# Editing an antibody Fv against an Imm32 family immunity protein

The target is an Imm32 family immunity protein from Micromonosporaceae.

Target sequence: MDELRHCRLSVDNGELQLAGPPSALRALSQYLRRPAETWNVAITNGSVSQEVSSGPLLVSLRGVTTLHFSGGRQFLDIVWDALDGVAEQAMTADDRSINRHQHIEYFPGDEYRSPDSVPLVIVADWPE

Starting Fv, numbered sequentially along each chain: VH: QVQLQQSGAELVRPGTSVKVSCKASGYDFTKYDYQWIKQRPGQGLEWIGVIYLSEDDADYNANFKGKATLTADKSSSIVYMQLSSLTSDDSAVYFCARDYSRIEYYLAYWGQGTTLTVSS VL: DVVMTQTPLSLPVSLGDQASISCSSSQSLLFSGSLNVLHWYLQKPGQSPKLLIYKASNRESGVPDRFSGSGSGTYFTLKISRVEAEDLGVYFCSQNLDYPVTFGGGTKLEIK

Modelled complex:
Amino acid sequence: MDELRHCRLSVDNGELQLAGPPSALRALSQYLRRPAETWNVAITNGSVSQEVSSGPLLVSLRGVTTLHFSGGRQFLDIVWDALDGVAEQAMTADDRSINRHQHIEYFPGDEYRSPDSVPLVIVADWPE
Amino acid sequence: QVQLQQSGAELVRPGTSVKVSCKASGYDFTKYDYQWIKQRPGQGLEWIGVIYLSEDDADYNANFKGKATLTADKSSSIVYMQLSSLTSDDSAVYFCARDYSRIEYYLAYWGQGTTLTVSS
Amino acid sequence: DVVMTQTPLSLPVSLGDQASISCSSSQSLLFSGSLNVLHWYLQKPGQSPKLLIYKASNRESGVPDRFSGSGSGTYFTLKISRVEAEDLGVYFCSQNLDYPVTFGGGTKLEIK
């Protein structure tokens, strides 16, 4: 999917980011919502993979370049909704110079996210 | 305080299997990933693979698929590497190592090494 | 696989000399525009490797400031400003941007 190749991973100051223009983030969300059990899809500088399981959302980095999501579909929805939500915020914003973002991270007592997750920031940006 | 203690030297026959252990101490074992590295005498370093403890899964160098199997026992804080169908080419020192973190994948801590000798 | 090439293979020095070790890669090790996924290790005789420099230029805790790393993309250098006896051993560069993780062939730093 050519739109997915506009998504990018970065690590800056220990912060893991998945960034892309709104159309790319929506395309990724649509792809990950499909009813298959395991996914691996290429992006600009790595890949995104997903495995449907029964546990809470686990966000992990495999090697340097593979962002991996696992969990029950009801918990993976956290990621899918964040991709769609950040994309919509960016599309409806009146100032494109400000990137919209959302954090996905574990809080103590969280039943939806695994304490083993790495923190992730989803960023909508405009490549111009 | 981070320590990785490997099992002792092994002298084995060709065609057999061996299981090398790497016991972690001084930190929460389950929050990290572990890699294995081979060094033949007087030679460089060769990556075998990595085990991801959060997912109970591993990635392998293609050269070691079917040769090496990485497993862990979370309750005892031990990672294992099993080598099968041993030949003289498997004679080497084997190191386990821990990544700095699940975001920073450089080998900050190393075990002391396990010497494997395969001889007839 | 990413091929890592180190030069020289052997580097004889006198104590107090400056030493310079080069490492090149068959592909760029630059990730996300600014991060070079290149690390340096020292293996002293009879010991396991120890991390010296991570991400091309960052010294690991406890590493003396006479060690410095530099470079970007496909070419990297490790420098020792004044070699001491404790610095002798084999130096390896390593990349882990693409699996399999690969290492340079090593540079043996030894007394003339």

All structures and binding effects here are model predictions, not experimental findings.

## Variant 1

Is predicted binding diminished by heavy-chain E55P with light-chain F31L and S32G?

Result: Yes, greatly, so the starting design remains the running best. In that design, heavy-chain E55 in CDR-H2 forms a salt bridge with target R62 and a hydrogen bond to S60. In CDR-L1, F31 lies against target L9, N45, V64 and T65, and S32 touches S10. The variant has no reliable modelled pose, so losing the charge and the ring is only a plausible explanation.

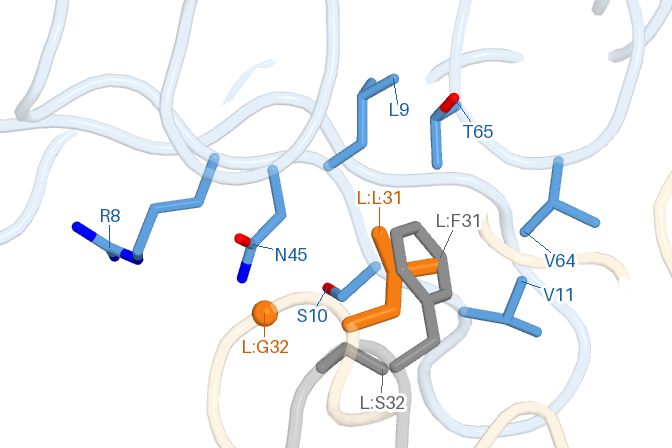
Light-chain F31L and S32G near target L9, S10, N45, V64 and T65, with old side chains gray, new ones orange and target residues blue. Each close-up shows one of several predicted models, with close polar atoms joined by dashes; a bond that most other predictions lack is treated as absent in the text.

## Variant 2

Do heavy-chain Y52Q and D57Q with light-chain Y99H reduce predicted affinity?

Result: Yes, it seems to fall sharply. Heavy-chain Y52 originally rests against target R62, and D57 pairs with its charge. Light-chain Y99 in CDR-L3 hydrogen-bonds to the backbone of target G63. Glutamines offer the arginine neither ring nor charge, which may matter, but this variant also cannot be placed with confidence.

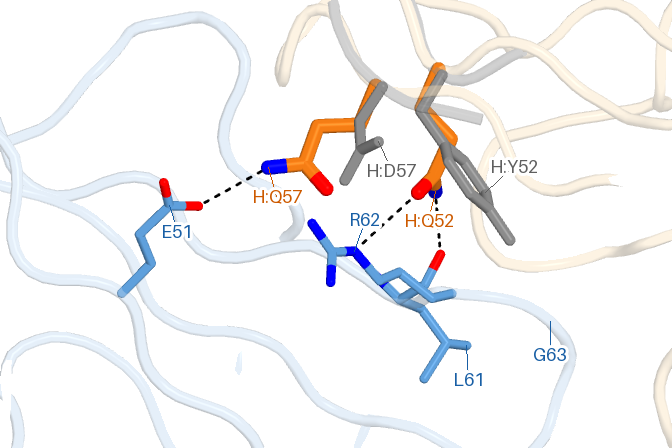
Heavy-chain Y52Q and D57Q near target E51, L61, R62 and G63.

## Variant 3

Is the variant with heavy-chain E55D and Y105K worth pursuing for binding?

Result: Yes, it is predicted to bind better and becomes the running best. The shorter D55 gives up the hydrogen bond to target S60 but keeps the R62 salt bridge and L58 contact. In CDR-H3, K105 retains tyrosine's hydrogen bond to the target L61 backbone and its contacts with L61 and G63, and also reaches V64. Lysine's flexible stem may fit this stretch better, though either edit could be responsible.

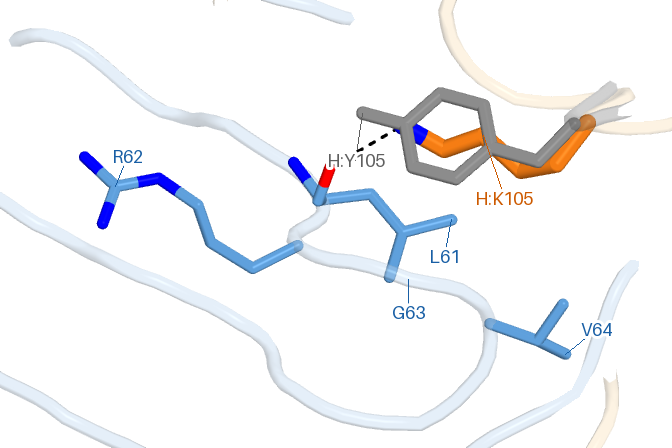
Heavy-chain Y105K beside target L61, R62, G63 and V64.

## Variant 4

Do heavy-chain K105Y and light-chain D98Q make this a better binder?

Result: No, a worse one in the model. Restoring tyrosine keeps the bond to the target L61 backbone but loses V64. Light-chain position 98 has no lasting contact in either form, so the decline probably reflects the missing lysine, although D98Q could act indirectly.

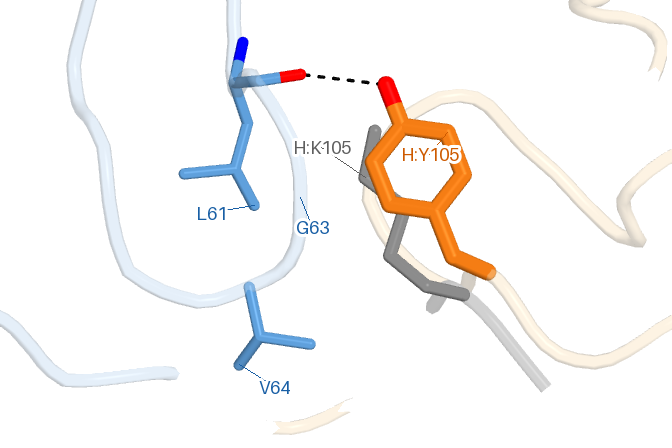
Heavy-chain K105Y beside target L61, G63 and V64.

## Variant 5

Are heavy-chain D99N and R102Q with light-chain V37Q bad news for binding?

Result: No, they are predicted to be good news, and all three join the running best. Light-chain Q37 settles against target V64, which valine only grazed. Heavy-chain Q102, like arginine, hydrogen-bonds to the target D116 backbone and touches V118, so a positive charge seems unnecessary here. Heavy-chain position 99 stays out of steady contact.

Elsewhere, heavy-chain T30 and K31 gain contacts with target D116, while D57 comes near the like-charged target E51. No single edit can be credited.

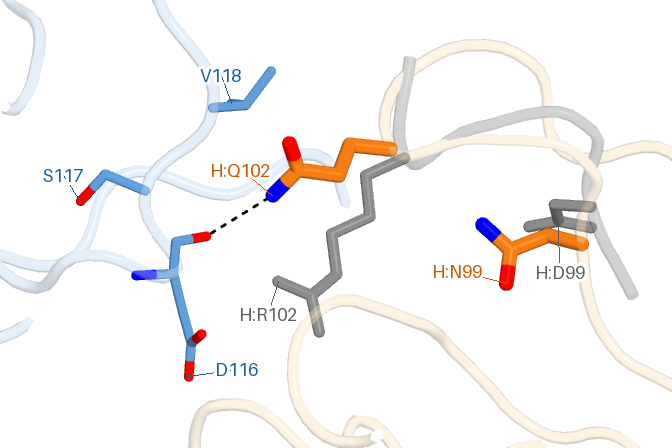
Heavy-chain R102Q and D99N near target D116, S117 and V118.

## Variant 6

Is predicted binding diminished by heavy-chain D55E and K105R?

Result: Yes, it is. E55 keeps the salt bridge to target R62 and adds a hydrogen bond to H68, while R105 adds one to the target G63 backbone. Heavy-chain D57, however, no longer lies snugly against R62. The longer side chains may disturb the fit, but the contacts do not clearly explain the decline.

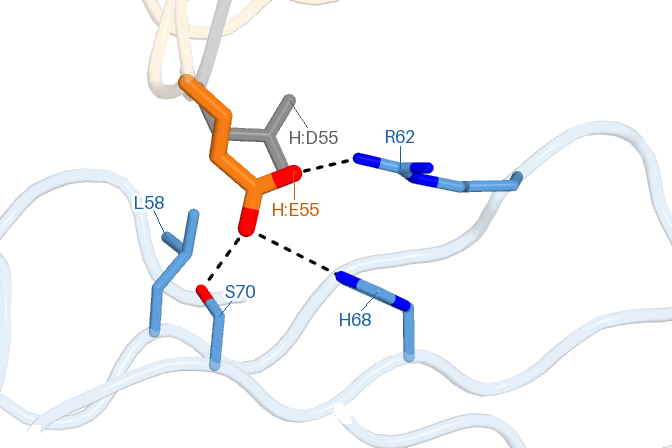
Heavy-chain D55E among target L58, R62, H68 and S70.

## Variant 7

Do heavy-chain D55R and light-chain Y99W reduce predicted affinity?

Result: Yes, it seems to decrease. R55 hydrogen-bonds to target H68, but replaces the salt bridge to R62 with a positive charge beside it. Heavy-chain D59 picks up a salt bridge to that arginine. Light-chain W99 touches target G63 as tyrosine did, leaving charge repulsion the likelier cause.

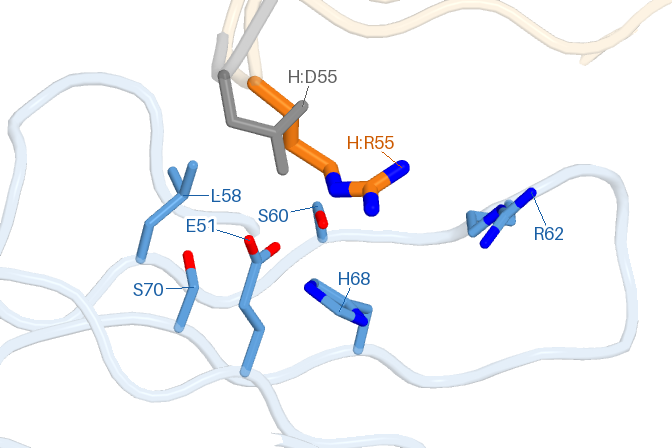
Heavy-chain D55R among target L58, S60, R62 and H68.

## Variant 8

Is the variant with heavy-chain S54Y and Q102W and light-chain F31N worth pursuing for binding?

Result: No, it is predicted to bind far worse. Light-chain N31 holds none of phenylalanine's contacts with target L9, S10, N45, V64 and T65; a small polar group probably cannot cover this partly hydrophobic patch. Heavy-chain W102 spreads over target residues including L16, L61 and P119, but loses the D116 backbone bond, and neighbouring I103 leaves target V118. Heavy-chain Y54 trades target L58 for S60. Each change may contribute.

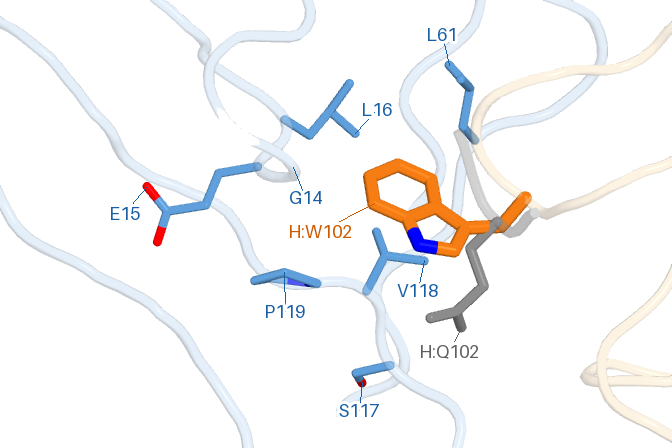
Heavy-chain Q102W among target G14, L16, L61, V118 and P119.

## Variant 9

Do heavy-chain Y52R and K105F make this a better binder?

Result: No, the prediction is for a worse one. R52 puts a positive charge where the tyrosine ring met target R62. F105 still covers target L61, G63 and V64, but its side chain cannot donate a hydrogen bond, and the link to the L61 backbone disappears. Repulsion and the lost bond are both plausible causes.

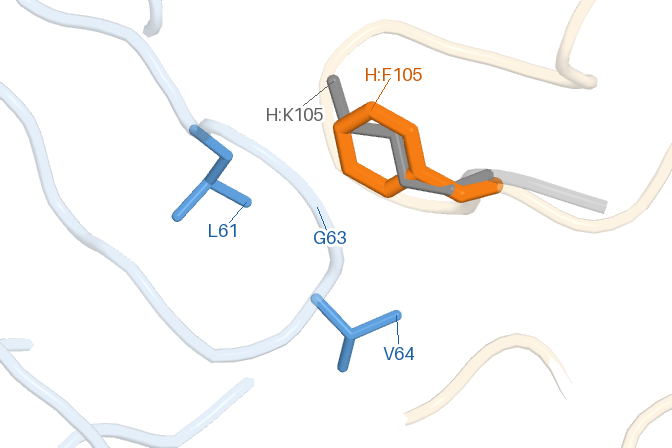
Heavy-chain K105F beside target L61, G63 and V64.

## Variant 10

Are heavy-chain D33V and Q102W bad news for binding?

Result: Yes, bad news in the model. Position 33 in CDR-H1 loses only a marginal contact with target L61. W102 touches target L16, V118 and P119, but again forfeits the D116 backbone bond while heavy-chain I103 loses V118. The repetition suggests that tryptophan is too bulky here, though it is never tested alone.

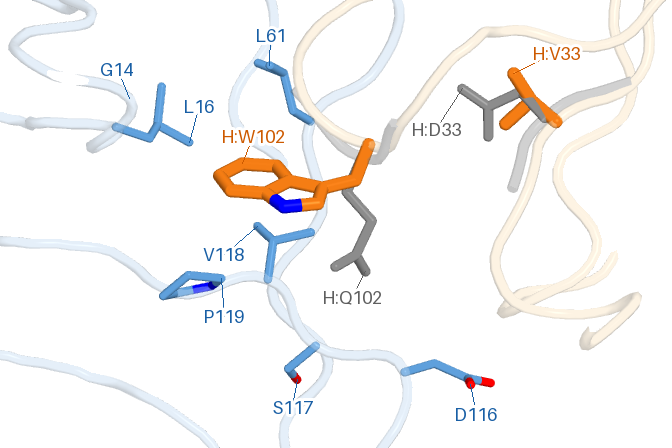
Heavy-chain Q102W and D33V near target L16, L61, D116, V118 and P119.

## Variant 11

Is predicted binding diminished by heavy-chain K105F and light-chain Y99E?

Result: Yes, it weakens. Heavy-chain F105 again lacks the bond to the target L61 backbone, and this time touches R62 instead of V64. Light-chain E99 scarcely reaches target G63, where tyrosine rested. Glycine leaves the backbone exposed, which may suit a flat ring better than a carboxylate.

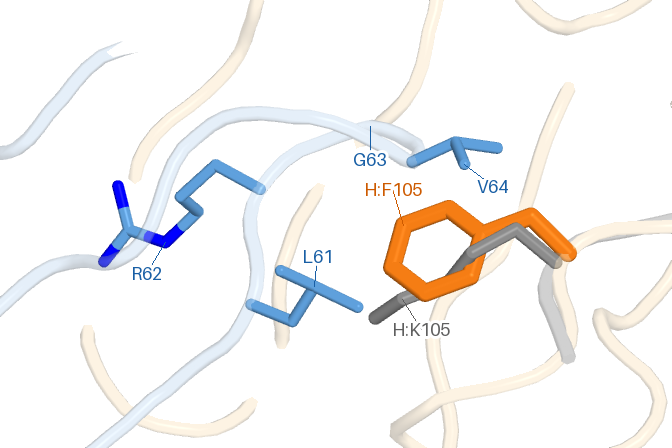
Heavy-chain K105F beside target L61, R62, G63 and V64.

## Variant 12

Do heavy-chain I103V with light-chain F31I and S32K reduce predicted affinity?

Result: Yes, it appears to drop. Isoleucine at heavy-chain 103 spans target V11 and V118, whereas the shorter valine reaches only V11. Light-chain I31 merely brushes target V64 and T65, and K32 hardly meets S10. Light-chain S34 gains a bond to the target V11 backbone, but this apparently cannot offset the thinner packing.

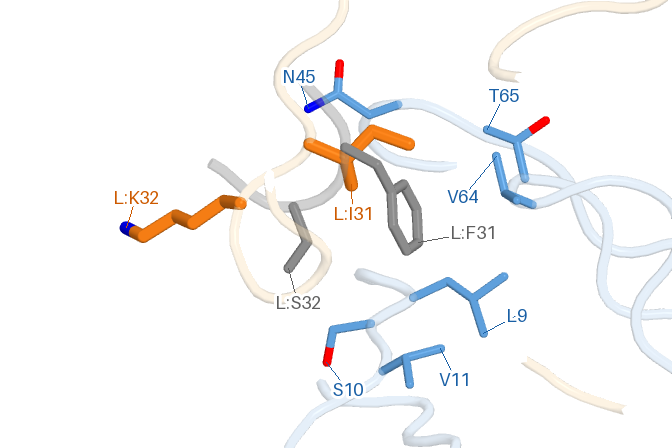
Light-chain F31I and S32K near target L9, S10, N45, V64 and T65.

## Variant 13

Is the variant with heavy-chain I103P and light-chain S32D worth pursuing for binding?

Result: No, its computed binding is much worse. Heavy-chain P103 keeps target V11 but loses V118, and adjacent Q102 loses its bond to the D116 backbone. Proline restricts the backbone and may reshape CDR-H3. Light-chain D32 touches target S10 as serine did, although F31 slips off that residue.

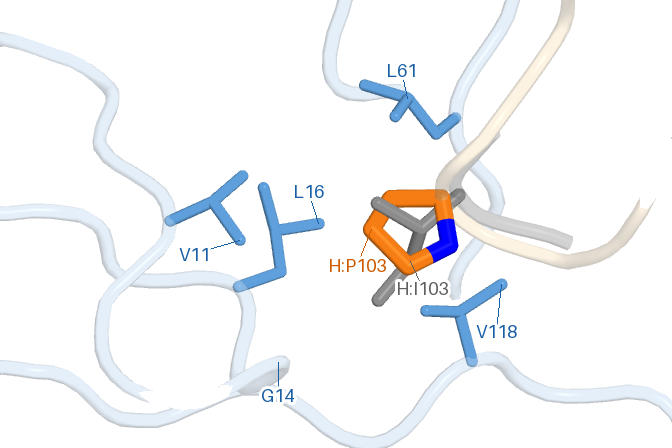
Heavy-chain I103P near target V11, L16, L61 and V118.

## Variant 14

Do heavy-chain Y32H and light-chain S32D make this a better binder?

Result: Yes, they are predicted to, and both are carried forward. Light-chain D32 keeps target S10 and adds a hydrogen bond to N45, whose amide suits a carboxylate partner. Heavy-chain position 32 makes no steady contact before or after, though an indirect effect is possible. Since S32D also appears in variant 13, proline is the likelier cause of that decline.

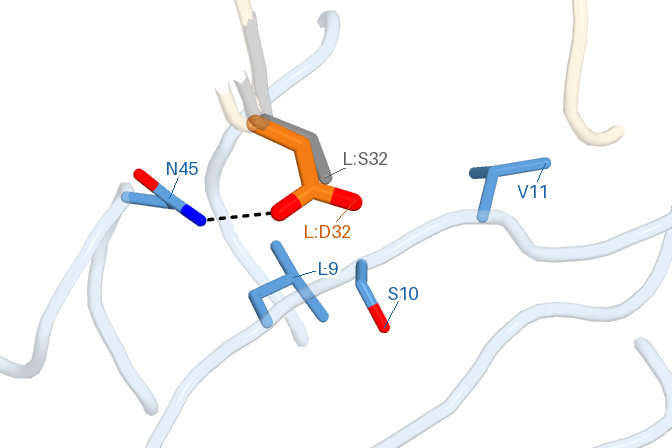
Light-chain S32D near target L9, S10, V11 and N45.

## The best design and what the target wants

Variant 14 is the overall best, predicted to bind far better than the start, with a confidently modelled interface. It carries heavy-chain Y32H, E55D, D99N, R102Q and Y105K, and light-chain S32D and V37Q.

Final sequence: VH: QVQLQQSGAELVRPGTSVKVSCKASGYDFTKHDYQWIKQRPGQGLEWIGVIYLSDDDADYNANFKGKATLTADKSSSIVYMQLSSLTSDDSAVYFCARNYSQIEKYLAYWGQGTTLTVSS VL: DVVMTQTPLSLPVSLGDQASISCSSSQSLLFDGSLNQLHWYLQKPGQSPKLLIYKASNRESGVPDRFSGSGSGTYFTLKISRVEAEDLGVYFCSQNLDYPVTFGGGTKLEIK

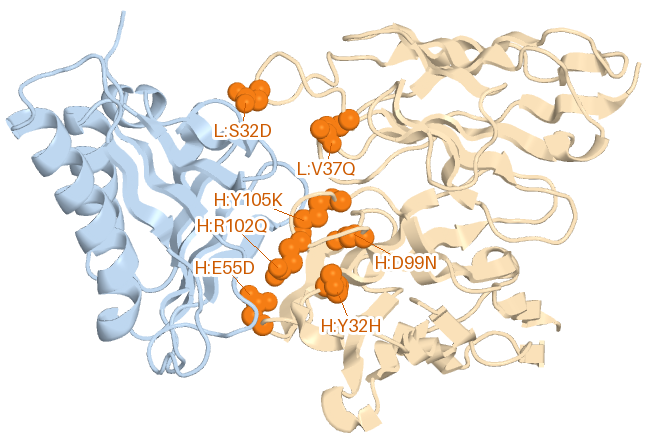
The final complex, with the target pale blue, the binder pale orange and side chains that differ from the start as orange spheres.

Because edits always come in groups, preferences at single positions are inferences. Around target R62, the predictions favor a ring and acids: heavy-chain Y52, D55 and D57. Along target L61 to V64, they favor a slender hydrogen-bond donor, heavy-chain K105, flanked by light-chain Q37 and the ring of light-chain Y99.

At target D116, they favor moderately sized polar partners, heavy-chain Q102 and T30. Heavy-chain I103 supplies the hydrophobic reach to span target V11 and V118. Light-chain F31 provides a broad ring for the target L9, V64 and T65 patch, with D32 beside it accepting a hydrogen bond from target N45.

The predictions argue against positive charges at heavy-chain 52 or 55, tryptophan at 102, valine or proline at 103, and aromatics or arginine at 105, as well as smaller side chains at light-chain 31. They favor preserving the hydrogen bonds to the target's L61 and D116 backbone over adding bulk.